# Substitutions in a minibinder against an Alteromonas carrier domain

A phenylalanine stands out from a helix at one end of this binding site, offering its ring to a partner. Beside it runs a strip of leucines and isoleucines bordered by charged residues. The target is a carrier domain-containing protein from Alteromonas, possibly just one domain of it, and the binder is a helical minibinder of 68 residues. Nothing here is measured: all structures and effects on binding are model predictions.

Target sequence: MSLSHITQFIVEYIEENTSEAAPSIDATTEFATSGILDSFAILNLIITLESEFEIKFSIDELSDESIRTVGPLAKLVHAKRGDS

Starting binder: SLSPEERRQARIRHNQYVVRRLGELRDEAVEILRKDPAATPEIIRGVREGFNDAIDAVRQMIERLRAQ

A model of the two together, with the target as the first chain:
Amino acid sequence: MSLSHITQFIVEYIEENTSEAAPSIDATTEFATSGILDSFAILNLIITLESEFEIKFSIDELSDESIRTVGPLAKLVHAKRGDS
Amino acid sequence: SLSPEERRQARIRHNQYVVRRLGELRDEAVEILRKDPAATPEIIRGVREGFNDAIDAVRQMIERLRAQ
């Protein structure tokens, strides 16, 4: 399923780019407010998702607080990849 | 599969894309804020500086990759 693939990609990114030992990353993880990723890592995640999934985010989408959580972010990526 | 040098070059190209996209997002954010009556010059400057700091960090990463 495309959504679960996107979710797993985000989880793996966070595990590889966190400055803290974060043993439990899943769809409910709030990666910004928790401090798991700093601002640079969050912006790099966003742009990596653009490259990996061939999408482009707008500032309006990025200002939505919900996408600072793994699950909602993956749903946004999945929706933007939508097909005809 | 890619050789070590090909992987290094791919990472450089990816990070060059990151720099370009960060600049585009910065300009978009600033333009939106310039039209927002609640946005002060300090808020706009802080947003611009945050993006520029991220761009500089990625540029430094590109230079480290080139030096390998």

The binder's first helix lies across target Ile47, Glu50 and Ile59, while its second covers the phenylalanine, Phe40. Each variant is compared with the parent sequence, the best design up to that point.

## Glutamate 28 to tyrosine and alanine 54 to leucine

Binder Glu28, in the first helix, rests against target Ile59 and hydrogen-bonds to its backbone. Ala54, in the second helix, grazes target Phe40 and Leu43. The pair of substitutions is predicted to be very harmful.

The variant cannot be placed reliably on the target, so its new contacts are unknown. Losing the backbone bond may contribute, but the two effects cannot be separated.

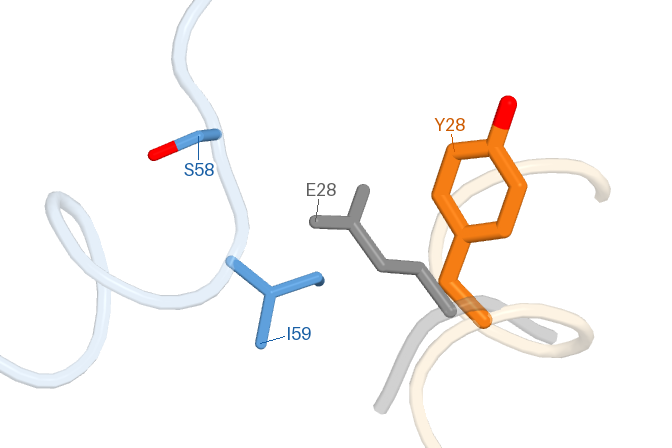
Glutamate 28 to tyrosine, with the old side chain in gray, the new one in orange, and target Ser58 and Ile59 in blue. These views use one predicted model apiece and draw its polar contacts as dashes; the text counts only contacts that most of the models share.

## Valine 18 to threonine, arginine 21 to glutamine, glutamate 28 to arginine and phenylalanine 51 to alanine

Binder Arg21, in the first helix, forms a salt bridge with target Glu50, hydrogen-bonds to the backbone of target Phe57, and lies against target Ile47 and the like-charged Lys56. Binder Val18 also touches Ile47, while Glu28 and, faintly, the second helix's Phe51 meet target Ile59. This variant comes out far behind in the prediction.

No dependable binding geometry emerges. Glutamine cannot form the salt bridge, which is one plausible cause among several.

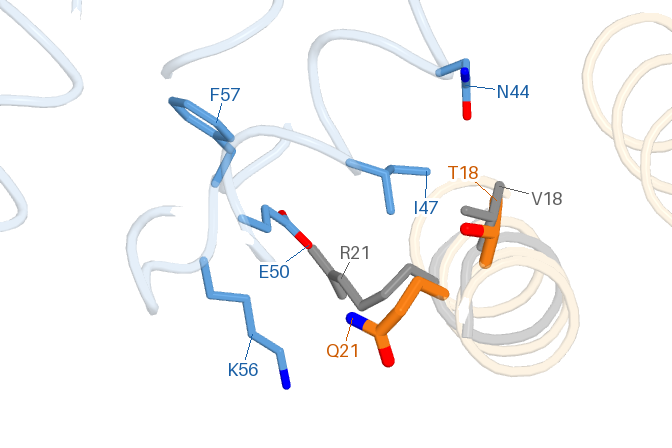
Arginine 21 to glutamine and valine 18 to threonine, overlaid on the parent's pose near target Ile47, Glu50 and Phe57.

## Leucine 25 to glutamine, glutamate 28 to tyrosine, alanine 54 to lysine and alanine 57 to serine

Binder Leu25, in the first helix, sits against target Ile59 and Leu62, with Glu28 also on Ile59. Both alanines face target Phe40. Together, the substitutions are expected to reduce affinity sharply.

The complex is too uncertain to inspect, but polar side chains are probably poor partners for these nonpolar surfaces.

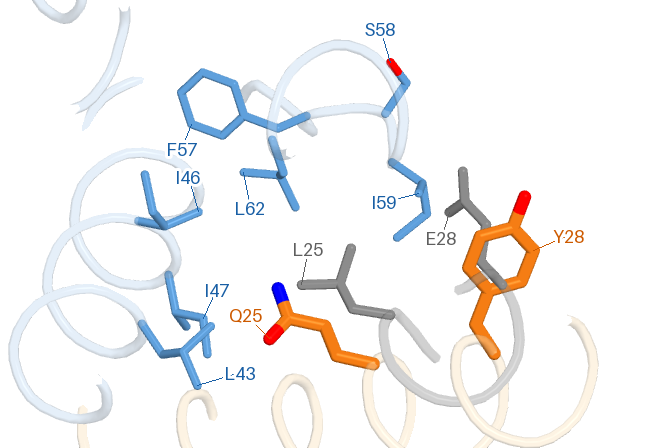
Leucine 25 to glutamine and glutamate 28 to tyrosine, near target Ile47, Ile59 and Leu62.

## Histidine 14 to serine, arginine 21 to valine, leucine 25 to methionine and phenylalanine 51 to tyrosine

Binder His14, early in the first helix, touches target Thr48. Arg21 pairs with target Glu50, and Leu25 and Phe51 face target Ile59. The combination is computed to be strongly unfavorable.

The binder's position is unresolved. Valine can make none of arginine's polar bonds, although the other substitutions may also matter.

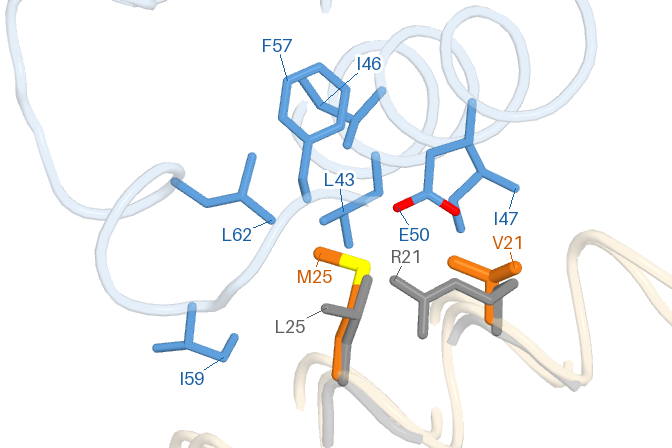
Arginine 21 to valine and leucine 25 to methionine, overlaid on the parent's pose near target Ile47, Glu50 and Ile59.

## Alanine 57 to arginine

Binder Ala57 presents a methyl group from the second helix to target Phe40. The substitution is predicted to be helpful and enters the parent sequence.

Arg57 keeps the ring contact and adds a salt bridge to target Asp38. Arginine likely suits this border because its hydrocarbon stem can lie along the ring while its charged tip reaches the acid.

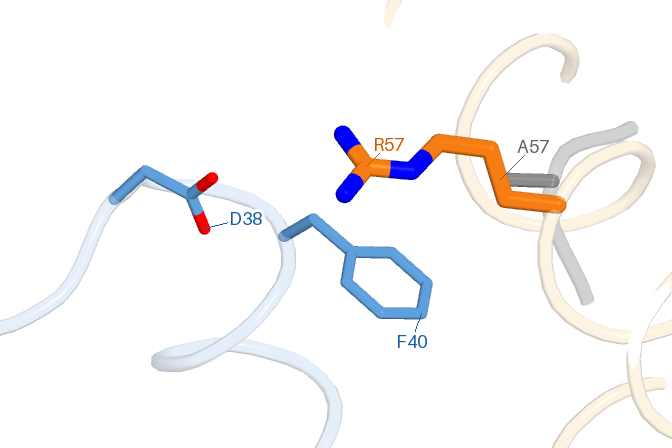
Alanine 57 to arginine, with target Asp38 and Phe40.

## Leucine 25 to alanine

In the new parent sequence, Leu25 touches target Ile47, Ile59 and Leu62. The alanine variant is predicted to bind much worse.

This substitution alone leaves the complex without a reliable arrangement. A methyl group presumably cannot span these residues, suggesting that position 25 is a hydrophobic anchor.

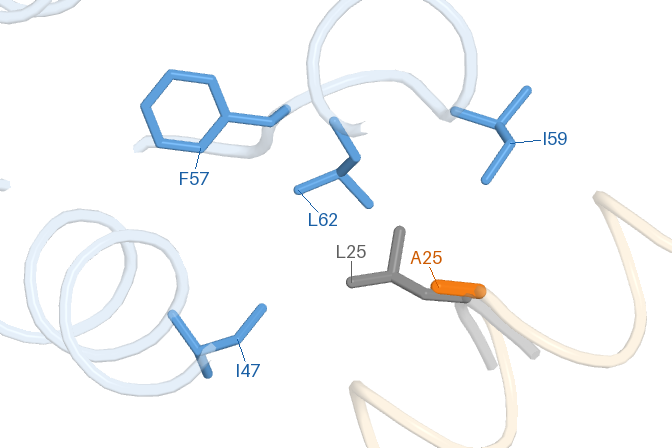
Leucine 25 to alanine, among target Ile47, Phe57, Ile59 and Leu62.

## Arginine 21 to tyrosine

Binder Arg21 still links target Glu50 with the backbone of target Phe57. Replacing it is computed to be highly unfavorable.

No trustworthy contacts can be read. Tyrosine is large and can hydrogen-bond, so the likely missing features are arginine's charge and flexible reach.

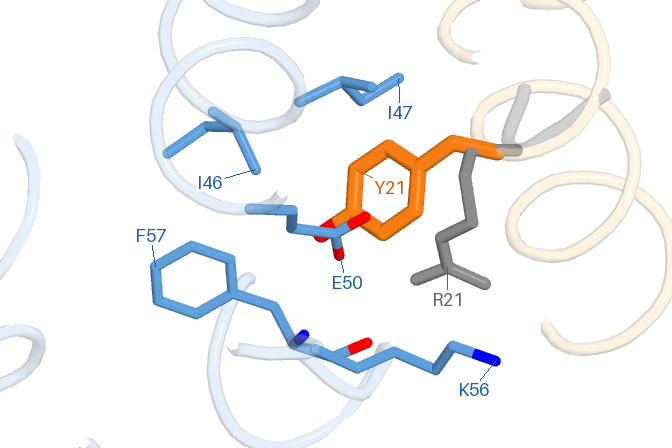
Arginine 21 to tyrosine, overlaid on the parent's pose near target Glu50, Lys56 and Phe57.

## Leucine 25 to tryptophan, isoleucine 32 to lysine, alanine 54 to glycine and aspartate 56 to alanine

Binder Leu25 occupies the hydrophobic strip, and Ile32, late in the first helix, touches target Ile59. Ala54 now meets target Phe40, while Asp56 has no stable target partner. The variant comes out behind in the prediction.

Trp25 adds target Ile46 to leucine's contacts and hydrogen-bonds to the target's Phe57 backbone, and Lys32 pairs with target Asp60. However, binder positions 54, 57 and 58 all release Phe40, and the bridge to target Asp38 disappears. Losses on the second helix, possibly due to glycine, may outweigh gains on the first.

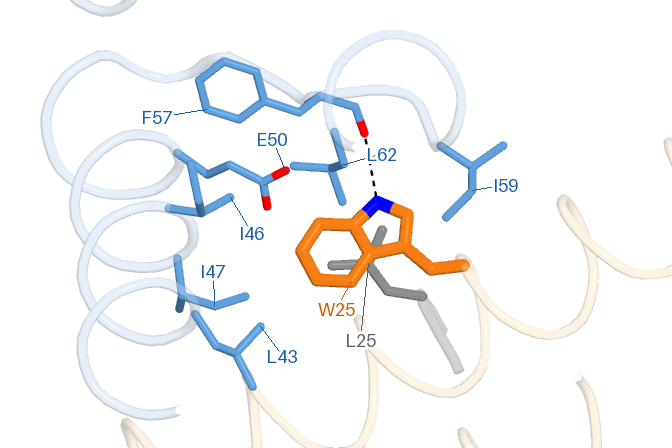
Leucine 25 to tryptophan, among target Ile46, Ile47, Phe57, Ile59 and Leu62.

## Histidine 14 to tyrosine, arginine 21 to leucine, phenylalanine 51 to tyrosine and arginine 57 to lysine

Binder His14 meets target Thr48, and Phe51 brushes target Leu43 and Ile59. The two arginines pair with target Glu50 and Asp38, respectively. This set is expected to reduce affinity greatly.

The predicted placement is unreliable. Lysine preserves the charge at position 57 but leucine removes it at 21, making the latter the stronger suspect.

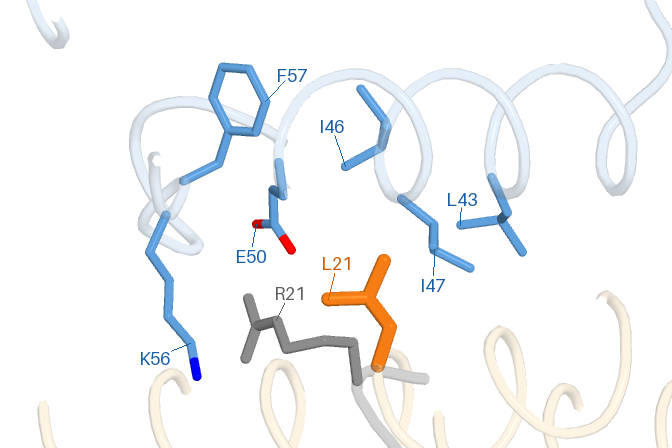
Arginine 21 to leucine, near target Ile47, Glu50 and Phe57.

## Glutamate 28 to serine and alanine 29 to methionine

These first-helix neighbors both touch target Ile59, and Glu28 also bonds to its backbone. The pair is predicted to be harmful.

Ser28 scarcely reaches Ile59, and Met29 finds no new partner. Farther away, binder Arg57 loses its salt bridge and Met61 leaves target Phe40, perhaps because the binder shifts.

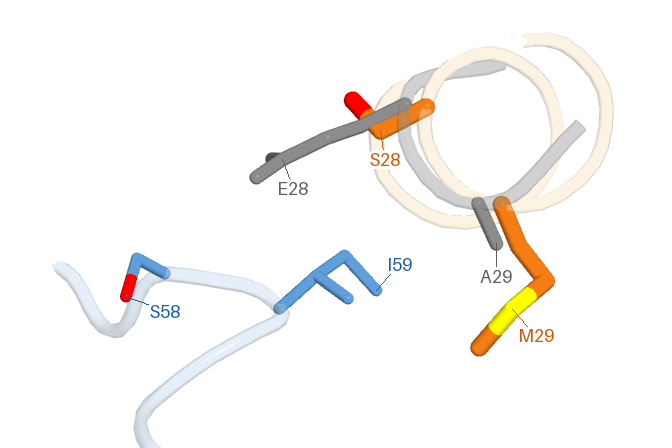
Glutamate 28 to serine and alanine 29 to methionine, beside target Ser58 and Ile59.

## Glutamate 24 to lysine

Binder Glu24, in the first helix, makes only glancing contact with target Lys56. The charge reversal is computed to be unfavorable.

Lys24 holds no lasting contact. Binder Tyr17 loses target Ser51, Glu28 loses its backbone bond, and the charge of Arg21 is no longer near Lys56. Glutamate may help offset the neighboring positive charges, whereas lysine adds to them.

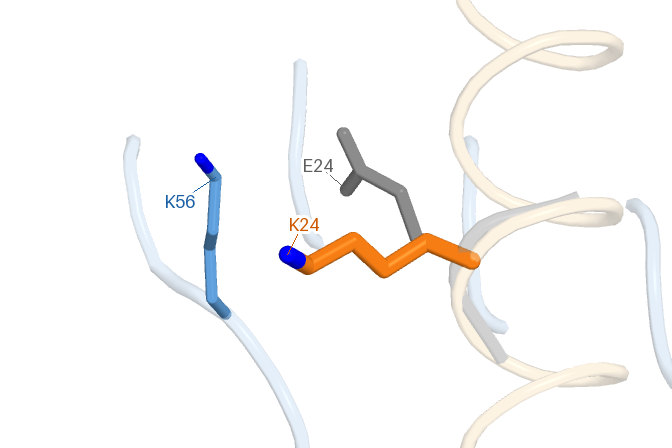
Glutamate 24 to lysine, with target Lys56.

## Histidine 14 to threonine, tyrosine 17 to arginine, isoleucine 32 to leucine and arginine 57 to alanine

Binder Tyr17, in the first helix, lies over target Ile47 and Ser51 and hydrogen-bonds to Glu50. Binder His14 and Ile32 touch target Thr48 and Ile59, respectively, and Arg57 meets target Asp38 and Phe40. The variant is predicted to bind far worse.

No clear complex emerges. The starting design accommodates Ala57, so the first-helix substitutions probably contribute, perhaps through loss of the tyrosine ring.

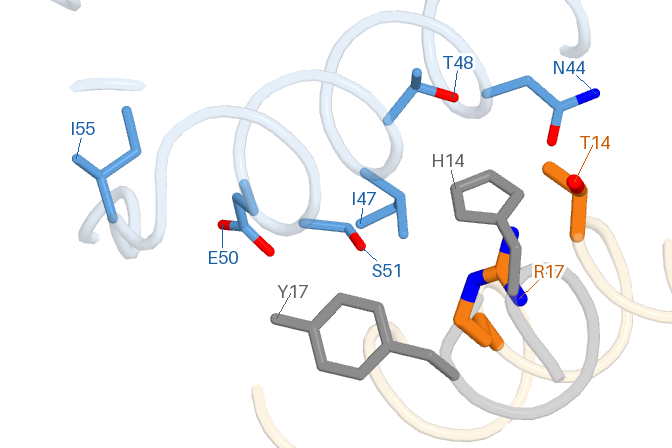
Tyrosine 17 to arginine and histidine 14 to threonine, near target Ile47, Thr48, Glu50 and Ser51.

## Arginine 21 to tyrosine, leucine 22 to tryptophan, glutamate 28 to tyrosine and arginine 57 to valine

Binder Leu22, in the first helix, contacts target Leu43 and Ile47. The other three residues make polar bonds to target Glu50, Ile59 and Asp38. This combination is predicted to be severely harmful.

Its geometry is uncertain. Tyr21 alone gives a similar outcome, so little can be inferred about the accompanying substitutions.

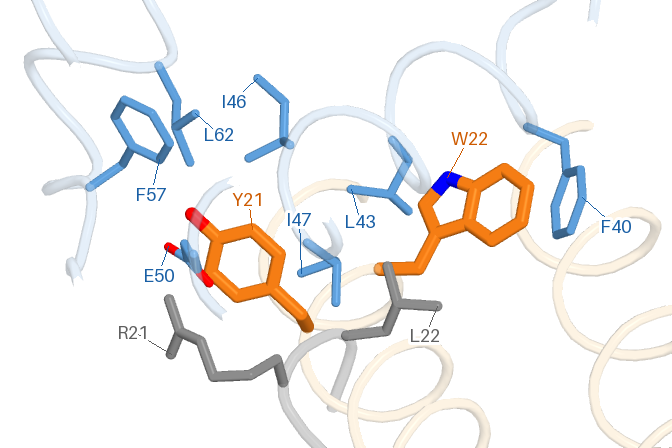
Arginine 21 to tyrosine and leucine 22 to tryptophan, near target Leu43, Ile47 and Glu50.

## Phenylalanine 51 to threonine

Binder Phe51 only skims target Leu43 and Ile59. Threonine here is expected to reduce affinity.

Thr51 makes no persistent target contact, and binder Glu28 loses its backbone bond. Direct contacts explain little here; the ring may instead brace the two binder helices.

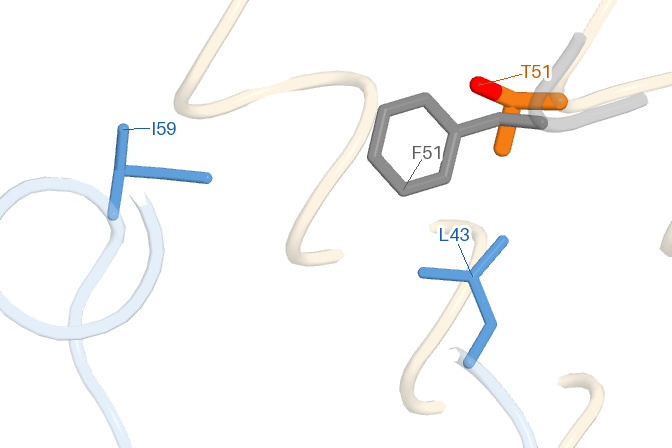
Phenylalanine 51 to threonine, with target Leu43 and Ile59.

## Leucine 25 to phenylalanine and alanine 54 to phenylalanine

Binder Leu25 lies among target Ile47, Ile59 and Leu62, and Ala54 touches target Phe40. The variant comes out ahead in the prediction, and both substitutions join the parent sequence.

Phe25 retains leucine's partners and adds target Phe57, while Phe54 spreads across target Ser39, Phe40 and Leu43. Greater hydrophobic burial seems to outweigh the loss of the binder's Glu28 backbone bond and Arg57 salt bridge. Neither ring can be credited separately.

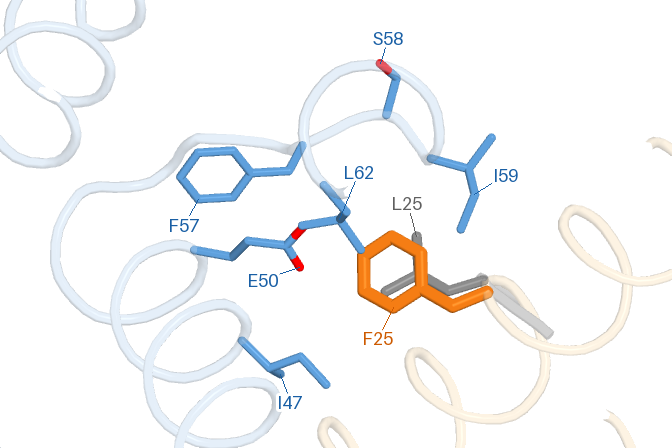
Leucine 25 to phenylalanine, among target Ile47, Phe57, Ile59 and Leu62.

## Valine 18 to phenylalanine, glutamate 28 to glutamine, isoleucine 32 to lysine and glutamate 63 to alanine

Binder Val18 touches target Ile47, and Glu28 and Ile32 touch target Ile59. Glu63, in the second helix, has no regular target partner. The set is expected to enhance affinity, and all four substitutions are carried forward.

Phe18 reaches target Phe40, Leu43, Asn44 and Ile47. Gln28 stays on Ile59, Lys32 forms a salt bridge with target Asp60, and Ala63 remains uninvolved. Binder His14 gains a hydrogen bond to Asn44 and contact with Ile47, while binder Leu22 and Phe25 leave Ile47 and Tyr17 leaves target Ser51. The broad ring and the new charge pair are plausible contributors, though neither is tested alone.

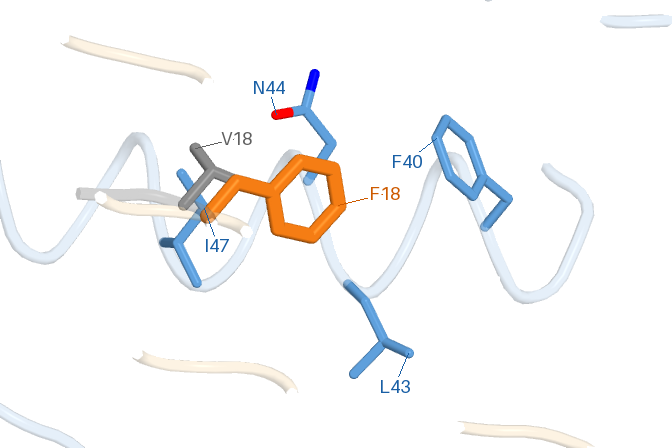
Valine 18 to phenylalanine, among target Phe40, Leu43, Asn44 and Ile47.

## Arginine 21 to asparagine

In this more aromatic parent sequence, Arg21 retains its bonds to target Glu50 and Phe57. Asparagine is computed to be very unfavorable.

The binder no longer has a well-defined placement. Short, neutral asparagine probably cannot reproduce those bonds, and the added rings apparently do not compensate.

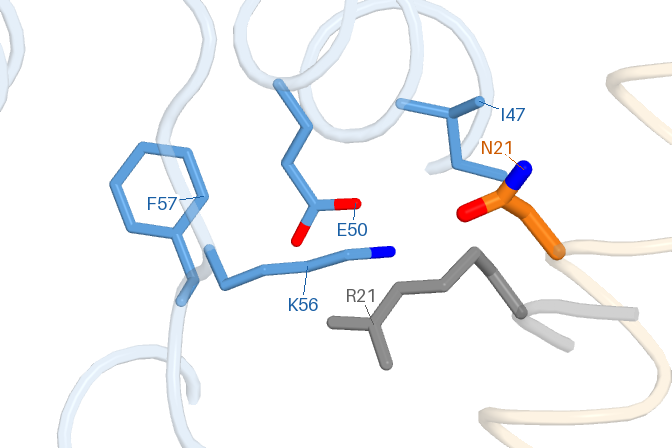
Arginine 21 to asparagine, near target Ile47, Glu50, Lys56 and Phe57.

## Leucine 22 to valine

Binder Leu22 now touches only Leu43 on the target. The substitution is predicted to be harmless but brings no clear gain, so the parent sequence keeps leucine.

Val22 meets target Leu43 and Ile47, while binder Met61 loses target Phe40. These changes may roughly cancel.

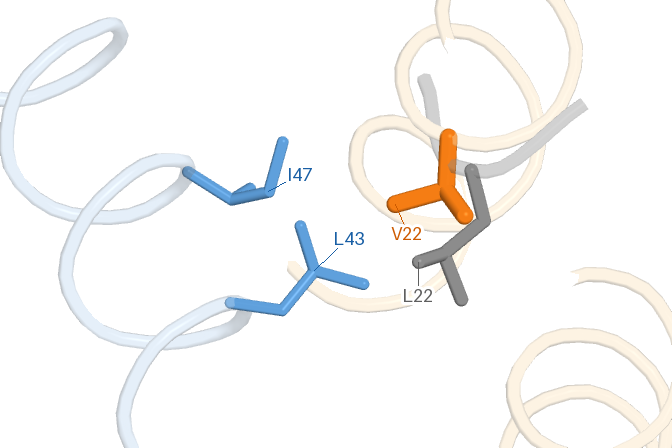
Leucine 22 to valine, with target Leu43 and Ile47.

## The resulting design and what the target favors

The best design overall carries Phe18, Phe25, Gln28, Lys32, Phe54, Arg57 and Ala63. It is predicted to bind far better than the start, and its interface is modelled with confidence.

Final binder: SLSPEERRQARIRHNQYFVRRLGEFRDQAVEKLRKDPAATPEIIRGVREGFNDFIDRVRQMIARLRAQ

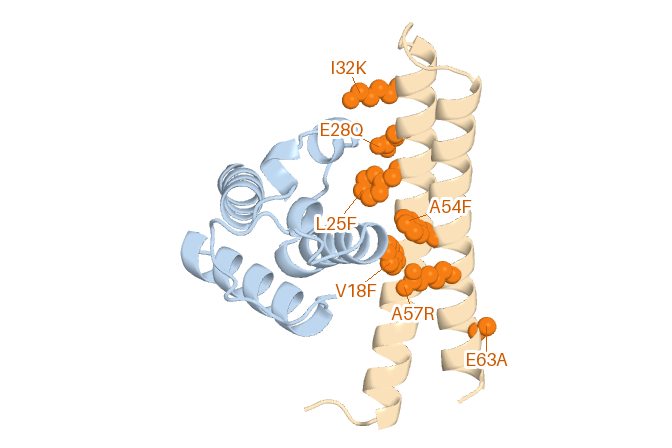
The final complex, with the target in pale blue, the binder in pale orange and side chains that differ from the start as orange spheres.

The predictions favor broad hydrophobic coverage of the target. Binder Phe18 and Phe54 cover target Phe40 and Leu43, with binder Arg57, Val58 and Met61 also surrounding Phe40. Binder position 25 needs a substantial nonpolar side chain against target Ile59 and Leu62, whereas position 22 accepts leucine or valine. The support for each new phenylalanine comes from combined substitutions.

Around this center, the predictions favor partners for the target's polar groups. The clearest is binder Arg21, facing target Glu50 and the Phe57 backbone: every variant that replaces it falls far behind. Binder Tyr17, His14 and Lys32 meet target Glu50, Asn44 and Asp60, respectively, although their separate contributions are untested.

The predictions argue against replacing Arg21, shrinking position 25 to alanine, or putting a positive charge at position 24 near target Lys56. They also favor keeping the ring of binder Phe51, despite its slight contact with the target.